# Mutating a nanobody against long-chain-fatty-acid–CoA ligase

A lysine on a helix of the target, long-chain-fatty-acid–CoA ligase, offers a binder two kinds of chemistry: a hydrocarbon stem and a positively charged tip. The starting nanobody meets it with aromatic rings and an aspartate. All structures and outcomes here are computed rather than measured, so read each binding effect as a prediction.

Target sequence: MRVDKDYYVYFVDRLGDTFRWKGENVATTEVSQAITEIEGVQEANVYGVKVPGHEGRAGMAAIVLHPEHQPNFQKWYAHLASRLPSYARPLVLRLTKEMEITGTFKQKKAGLVKEGFDPSVVSDPMYFRDDSKKSFVPLDTEVFKKITLGSAKL

Starting nanobody: EVQLAESGGGLVEPGGSLRLSCAASGRTSGIYHMGWGRQAPGKQRELVATIFSDGYEAYVDSVKGRFTISRDNAKNTVYLQMNSLKPEDTAVYYCNAFSRISPGDYDYSWGQGTQVTVSS

Structure prediction before any mutation:
């Protein structure tokens, strides 16, 4: 009888989630809280995505901004650096007009995780964390190709 | 998943040429790029040349103008033409392949390597 298994799955959906990056566990709720502190952020959903050539999952965030706000990636980078250790900061940001409203919290994240950060799959604007520039830069096909080479220092 | 077989290594004098081959077999339908890395004694492996499924080629600066990567799509085989070889090109050369199994699901394979020695 699998009642305990089904109940556990339900329970995890209500408590948030974790992912593991560079040997460290990251709580998605702590990252999303740091992101929602940023001016103009209406909503943030944080999840782990596979990165080619790396074990574990890197942080990614789908972010909804209030309609009149524009991102300031230098300020966003600085804020996240002040609030989170390096391994917990999102590697990729996805700016979307609206979040999916349907389903449970787990179903919403499963769709985002499945889409990943491939610009041939995701039509929303995406940005990659560039520590040398202390900012986020557009994640286009050229950047994605570099990531897939597995030589990128992350 | 993807099996990689390298060939073409050997001993060559400085200024000489070699052509490496790498044949991919197994689950080759999702291959996004194939290429070559090398590892010299006591050093970390470095990427050398990569050819993407759309034909884009990438090279490390130290080999630009001397090495050319190419692909035979019918045979799932990539080649590395190495010209004007220098002693610092001495290394084990490994073929690699990166595959997208599905969105967000990736596989990265390396071959067993072939020795290239450039010495007078």

Numbering is sequential along each chain and follows no antibody scheme. The lysine is target Lys145, on a helix with Phe144, Thr148 and Leu149. The binder's CDR1 and CDR2 loops face this helix, while CDR3 also reaches neighboring target loops. Each step mutates the running best, initially the starting nanobody.

## Step 1: Y32F, H33Q, G104Y

In CDR1, Tyr32 rests against target Phe144, Lys145 and Thr148, while His33 hydrogen-bonds to Thr148 and touches Leu149. Gly104 in CDR3 grazes target Lys50 and Lys114.

With these mutations, modeled binding drops sharply. No reliable pose emerges, so contacts cannot explain the loss, although losing the histidine's fit against Thr148 may contribute.

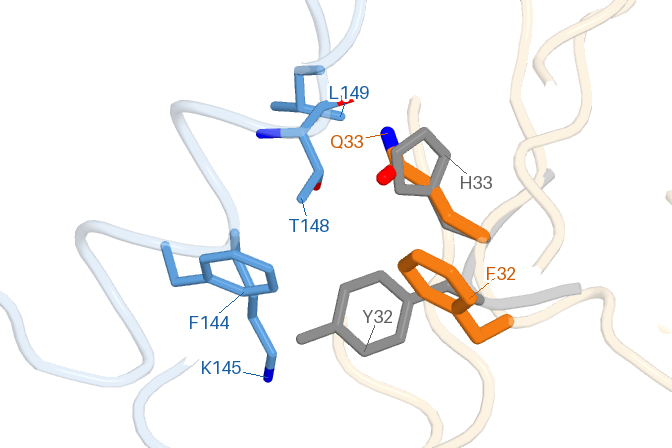
Y32F and H33Q overlaid on the earlier pose near target Phe144, Lys145, Thr148 and Leu149, with old side chains gray, new ones orange and target residues blue. Throughout, dashed lines are the polar contacts of just the one model drawn; the text follows the consensus of the predictions, so the two can differ.

## Step 2: F52N, D105N

Phe52 in CDR2 lies against target Lys145 and Leu149, and Asp105 in CDR3 forms a salt bridge with target Lys50.

This pair is predicted to underperform the running best by a wide margin. The variant cannot be placed with confidence. It gives up both a nonpolar ring and a charge, and either could matter.

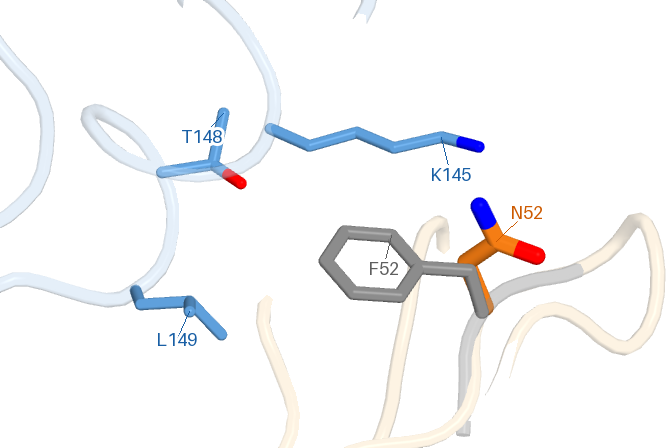
F52N overlaid on the earlier pose beside target Lys145, Thr148 and Leu149.

## Step 3: T50Y, D105E

Thr50 in CDR2 touches target Leu149, and binder Asp105 pairs with target Lys50.

Next to the running best, this variant is expected to bind far worse. Its pose is uncertain. Because glutamate keeps the negative charge, crowding by the tyrosine is a reasonable suspect, though the longer acid could also fit poorly.

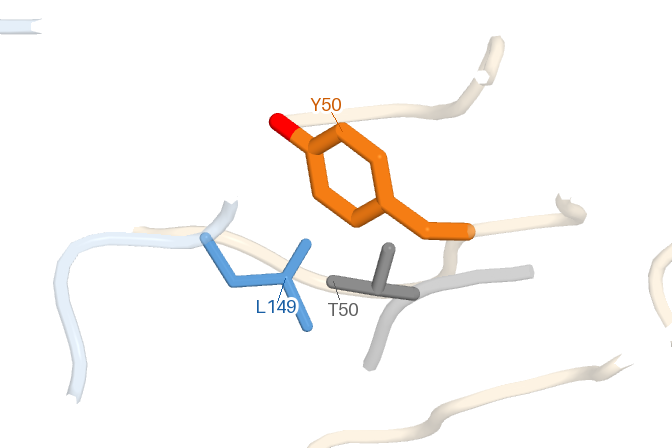
T50Y beside target Leu149.

## Step 4: H33W, D107E

Binder His33 hydrogen-bonds to the side chain and backbone of target Thr148 and lies against both Thr148 and Leu149. Asp107 in CDR3 has no lasting target contact.

If you make these mutations, predicted binding goes up greatly, and both are carried forward. Trp33 loses the backbone hydrogen bond but keeps the other contacts, and binder Tyr108 gains contact with target Pro52. The indole probably covers the helix more fully while still offering an NH donor. Glu107 finds no steady partner, which points toward the tryptophan, but neither mutation is tested alone.

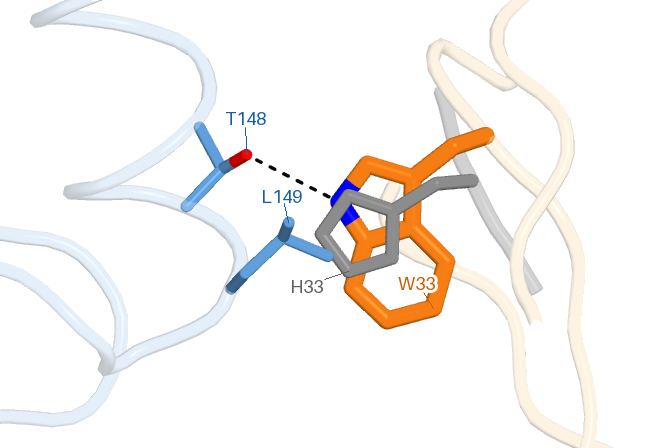
H33W beside target Thr148 and Leu149.

## Step 5: Y32K, T50N

Binder Tyr32 covers target Phe144, Lys145 and Thr148, and binder Thr50 meets Leu149.

These mutations likely make a much looser binder than the running best, according to the model. Asn50 still touches Leu149, whereas Lys32 makes no stable contact. Losing the ring and placing a positive charge near target Lys145 is the more plausible cause.

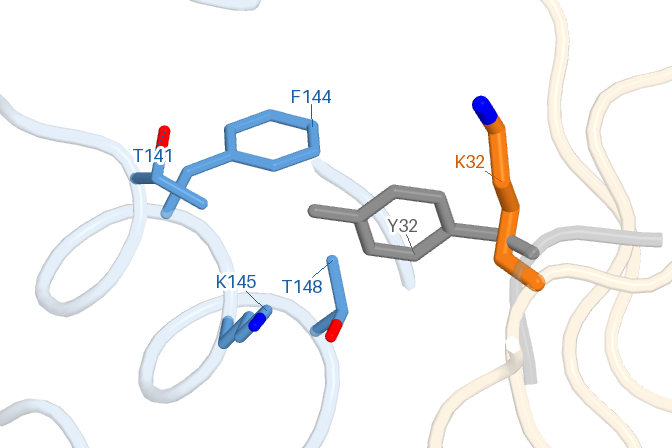
Y32K near target Thr141, Phe144, Lys145 and Thr148.

## Step 6: Y56S, D105M

Tyr56 in CDR2 leans on target Lys145, while binder Asp105 bridges to target Lys50.

With this pair, computed binding drops. Ser56 hydrogen-bonds to Lys145, but Met105 has no steady partner, and binder Tyr32 loses contact with target Thr148. The new hydrogen bond apparently cannot repay the lost packing and salt bridge.

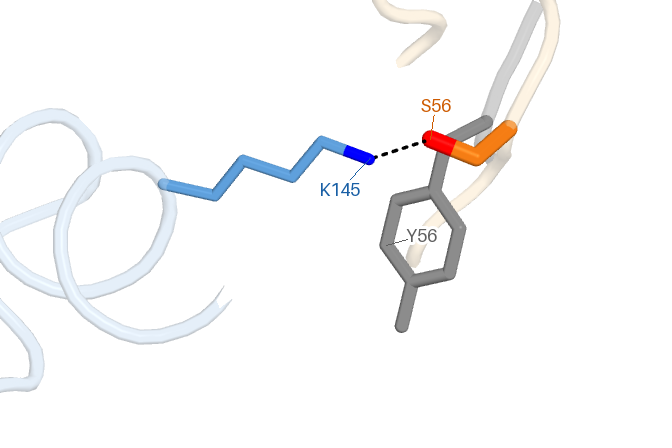
Y56S beside target Lys145.

## Step 7: F52L, P103F, Y106N

Binder Phe52 contacts target Lys145 and Leu149. In CDR3, Pro103 brushes target Lys114, and Tyr106 rests on target Pro52 and Phe144.

This set falls far short of the running best in predicted binding. There is no dependable pose to inspect, but removing two contacting rings may strip away too much nonpolar surface.

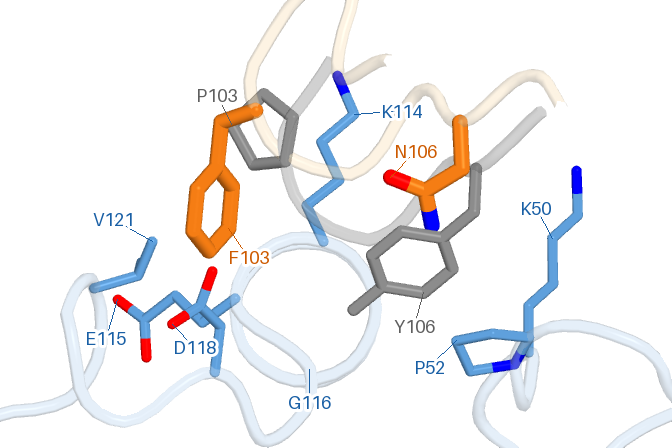
Y106N and P103F overlaid on the earlier pose near target Lys50, Pro52, Lys114 and Val121.

## Step 8: F52W, P103M, G104I

Binder Phe52 sits against target Lys145 and Leu149. Binder Pro103 skims target Lys114, with which Gly104 shares a backbone-to-backbone hydrogen bond.

Compared with the running best, the variant is modeled to bind much worse. Its placement is unresolved. Tryptophan may be too large here, or branched isoleucine may restrict a backbone shape that glycine allows.

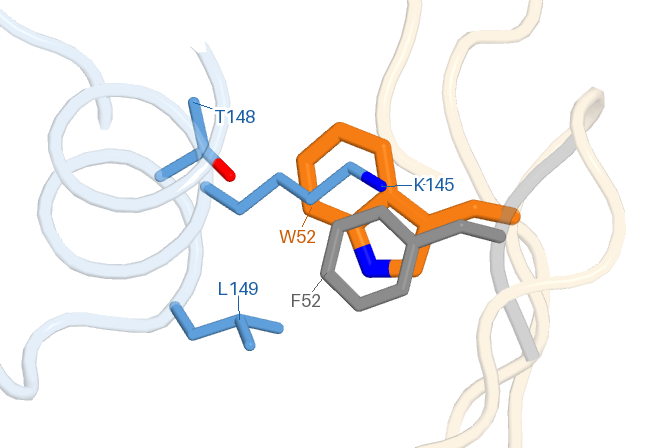
F52W beside target Lys145, Thr148 and Leu149.

## Step 9: D54Y, G104Y, Y108I

Asp54 in CDR2 forms a salt bridge with target Lys145, and binder Gly104 bonds to the target's Lys114 backbone. Tyr108 in CDR3 covers target Pro52 and Gly53 and hydrogen-bonds to the Thr148 backbone.

Make these three mutations, and expected binding goes down steeply. No trustworthy pose results. The missing acid, the missing Tyr108 hydroxyl and the added bulk at 104 are all possible causes.

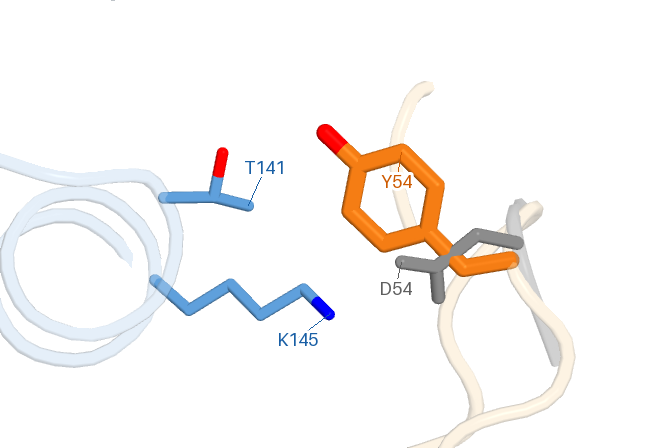
D54Y overlaid on the earlier pose near target Thr141 and Lys145.

## Step 10: E57I, E107D, Y108D

Binder Glu57 and Glu107 have no steady target contacts, whereas Tyr108 touches target Pro52, Gly53 and Thr148.

The prediction is a far looser binder than the running best. The pose is undetermined, but Y108D is the natural suspect, since it alone replaces a contacting residue, and a short acid is a poor partner for proline.

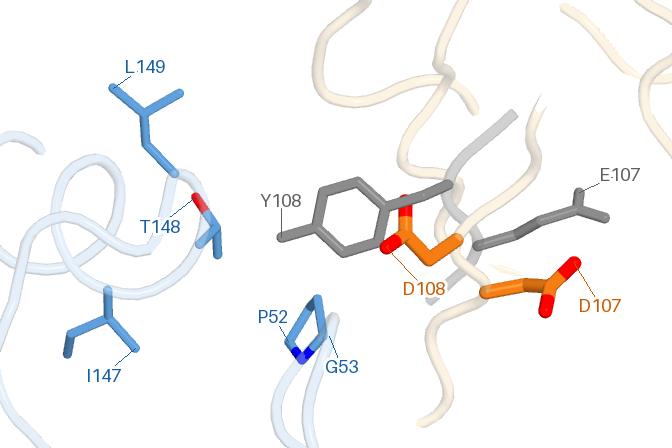
Y108D and E107D near target Pro52, Gly53 and Thr148.

## Step 11: Y32L, Y56Q, Y108K

Three binder tyrosines change. Tyr32 meets target Phe144, Lys145 and Thr148; Tyr56 meets Lys145; and Tyr108 meets Pro52, Gly53 and the Thr148 backbone.

With these mutations, binding drops in the model. Gln56 hydrogen-bonds to Lys145, but Leu32 only grazes Phe144, and Lys108 hardly reaches Thr148 and Leu149. Binder Pro103 settles against target Lys114, while Trp33 loses its packing against Thr148. The replacements seem unable to cover the surface as flat rings do.

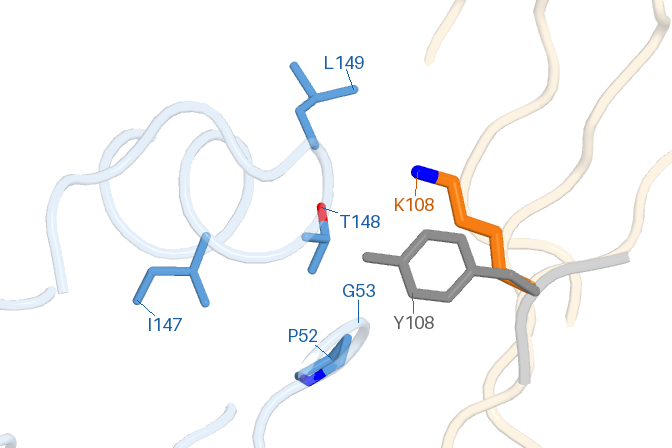
Y108K near target Pro52, Gly53, Thr148 and Leu149.

## Step 12: Y56W, F98Y, R100D

Binder Tyr56 flanks target Lys145. In CDR3, Phe98 touches target Pro52 and Thr148, and Arg100 makes a salt bridge to target Asp118 and a hydrogen bond to Ser120.

This set is computed to underperform the running best severely. No convincing pose is found. Reversing the charge at 100 could repel Asp118, although the two enlarged aromatic side chains may also contribute.

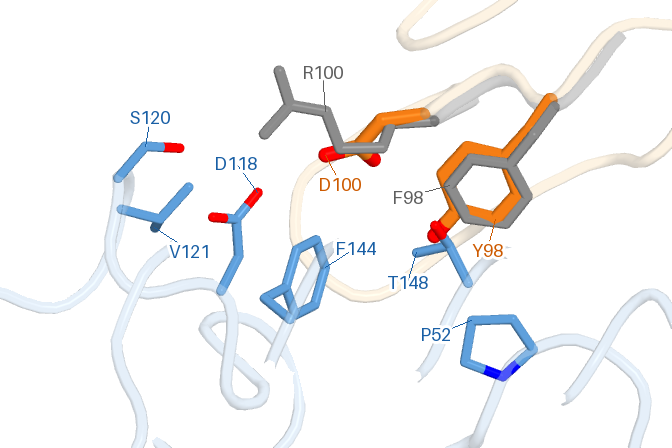
F98Y and R100D near target Pro52, Asp118, Ser120 and Thr148.

## Step 13: Y32N, F98L, Y106F

Binder Tyr32 lies on the target helix at Phe144, Lys145 and Thr148. Binder Phe98 and Tyr106 share target Pro52 and reach Thr148 and Phe144, respectively.

Beside the running best, this variant is predicted to bind worse. Leu98 and Phe106 keep the same partners, and binder Asp105 adds packing against target Lys50, but Asn32 only brushes Thr148. The lost ring at 32 is the likeliest explanation.

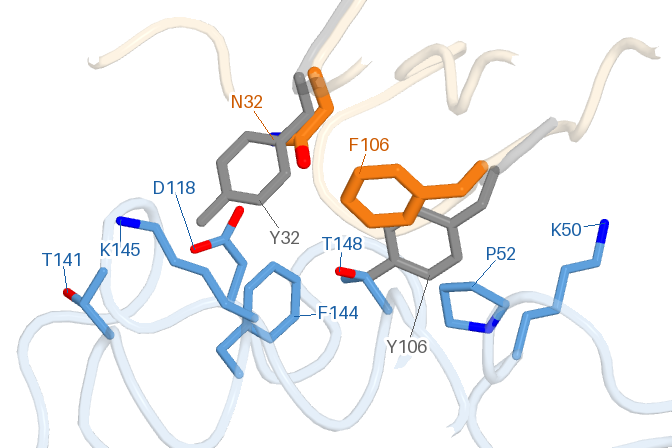
Y106F and Y32N near target Pro52, Phe144, Lys145 and Thr148.

## Step 14: Y32A, G104E, Y108D

Binder Tyr32 covers the target helix, Gly104 bonds to the target's Lys114 backbone, and Tyr108 spans target Pro52, Gly53 and Thr148.

If you introduce this set, modeled binding goes down heavily. The variant has no well-defined pose. Removing two broad tyrosine surfaces could account for that, while the effect of Glu104 cannot be separated.

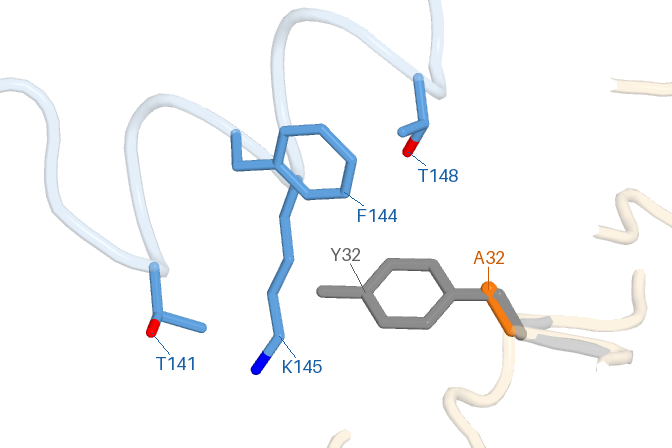
Y32A overlaid on the earlier pose near target Phe144, Lys145 and Thr148.

## Step 15: F52H, D54V

Binder Phe52 lies against target Lys145 and Leu149, and binder Asp54 pairs with that lysine's charge.

The pair is expected to make a much looser binder than the running best. No reliable contacts can be read. A more polar ring and a missing acid plausibly weaken the hold on both parts of the lysine.

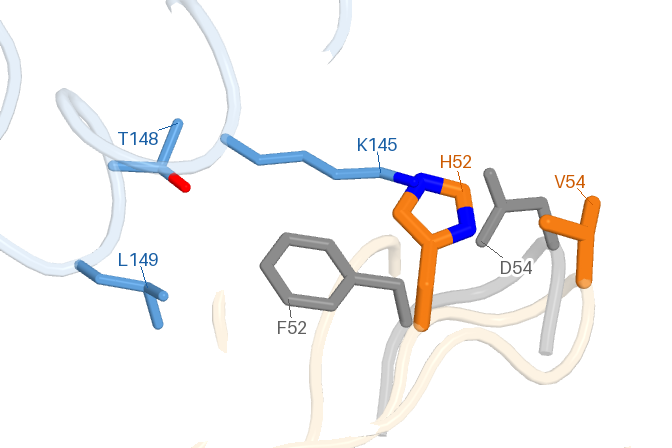
F52H and D54V overlaid on the earlier pose beside target Lys145, Thr148 and Leu149.

## Step 16: F52L, F98M, Y106L

Binder Phe52 touches target Lys145 and Leu149, Phe98 touches Pro52 and Thr148, and Tyr106 touches Pro52 and Phe144.

With all three rings replaced, predicted binding drops sharply. The pose is too uncertain to show why. Each replacement is nonpolar, suggesting that shape and size matter as well as hydrophobicity.

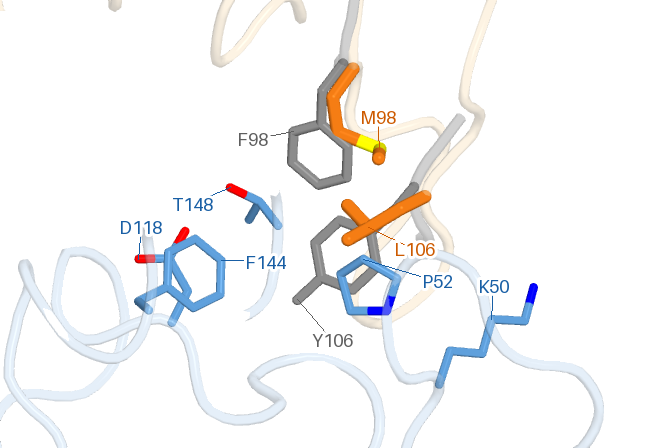
Y106L and F98M near target Pro52, Phe144 and Thr148.

## Step 17: T50N, A58S, G104S

In CDR2, Thr50 contacts target Leu149 and Ala58 grazes it. Binder Gly104 hydrogen-bonds to the backbone of target Lys114.

This set is predicted to outperform the running best, and all three mutations are kept. Ser104 both hydrogen-bonds to the Lys114 backbone and nestles against that residue. Asn50 and Ser58 keep their predecessors' contacts, while binder Tyr106 loses target Phe144. The added contact at 104 may explain the gain, though no variant isolates it. The presence of Asn50 here also supports Y32K as the main liability in step 5.

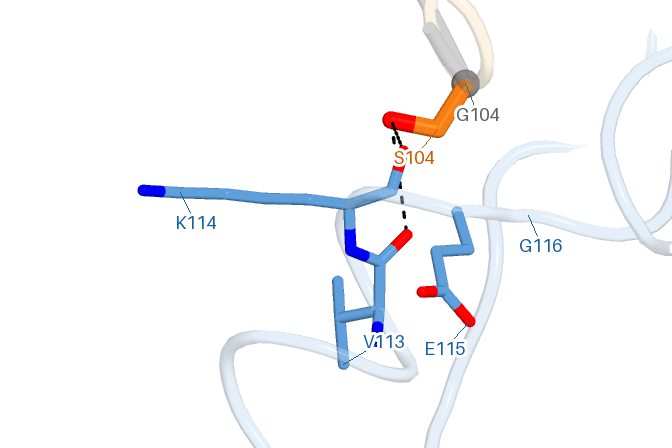
G104S beside target Val113, Lys114, Glu115 and Gly116.

## The design with H33W, T50N, A58S, G104S and D107E

The best design overall combines steps 4 and 17. It is predicted to bind far better than the starting nanobody, with moderate confidence in its modeled interface.

Final sequence: EVQLAESGGGLVEPGGSLRLSCAASGRTSGIYWMGWGRQAPGKQRELVANIFSDGYESYVDSVKGRFTISRDNAKNTVYLQMNSLKPEDTAVYYCNAFSRISPSDYEYSWGQGTQVTVSS

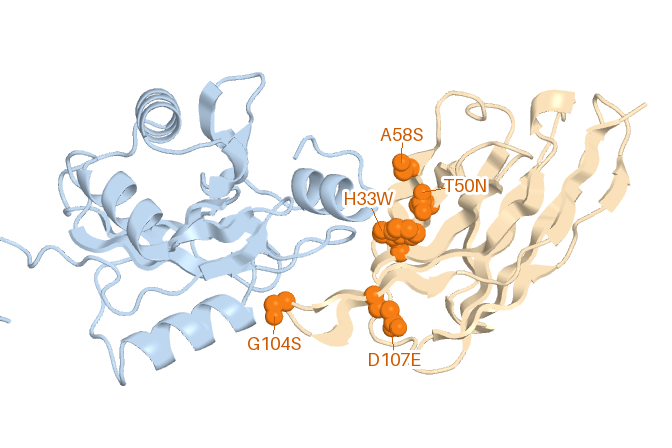
The final complex, with the target pale blue, the binder pale orange and side chains that differ from the start as orange spheres.

## What this target wants from a binder

Along the target helix, the predictions favor aromatic cover. Binder Tyr32, Phe52 and Tyr56 surround target Lys145, with Asp54 answering its charge. Binder Trp33 combines packing with a hydrogen bond to target Thr148, and joins framework Leu47, Asn50 and Phe52 around target Leu149.

In CDR3, they favor Phe98, Tyr106 and Tyr108 against target Pro52, a positive Arg100 for target Asp118, and a negative Asp105 for target Lys50. Pro103 rests on target Val121, and a small serine at 104 suits target Lys114.

The predictions argue against removing the rings at binder positions 32 and 108, replacing Phe52, breaking the salt bridges, or putting large side chains at 50 and 104. Because these mutations all come in groups, each preference remains an inference, best supported where several different variants agree.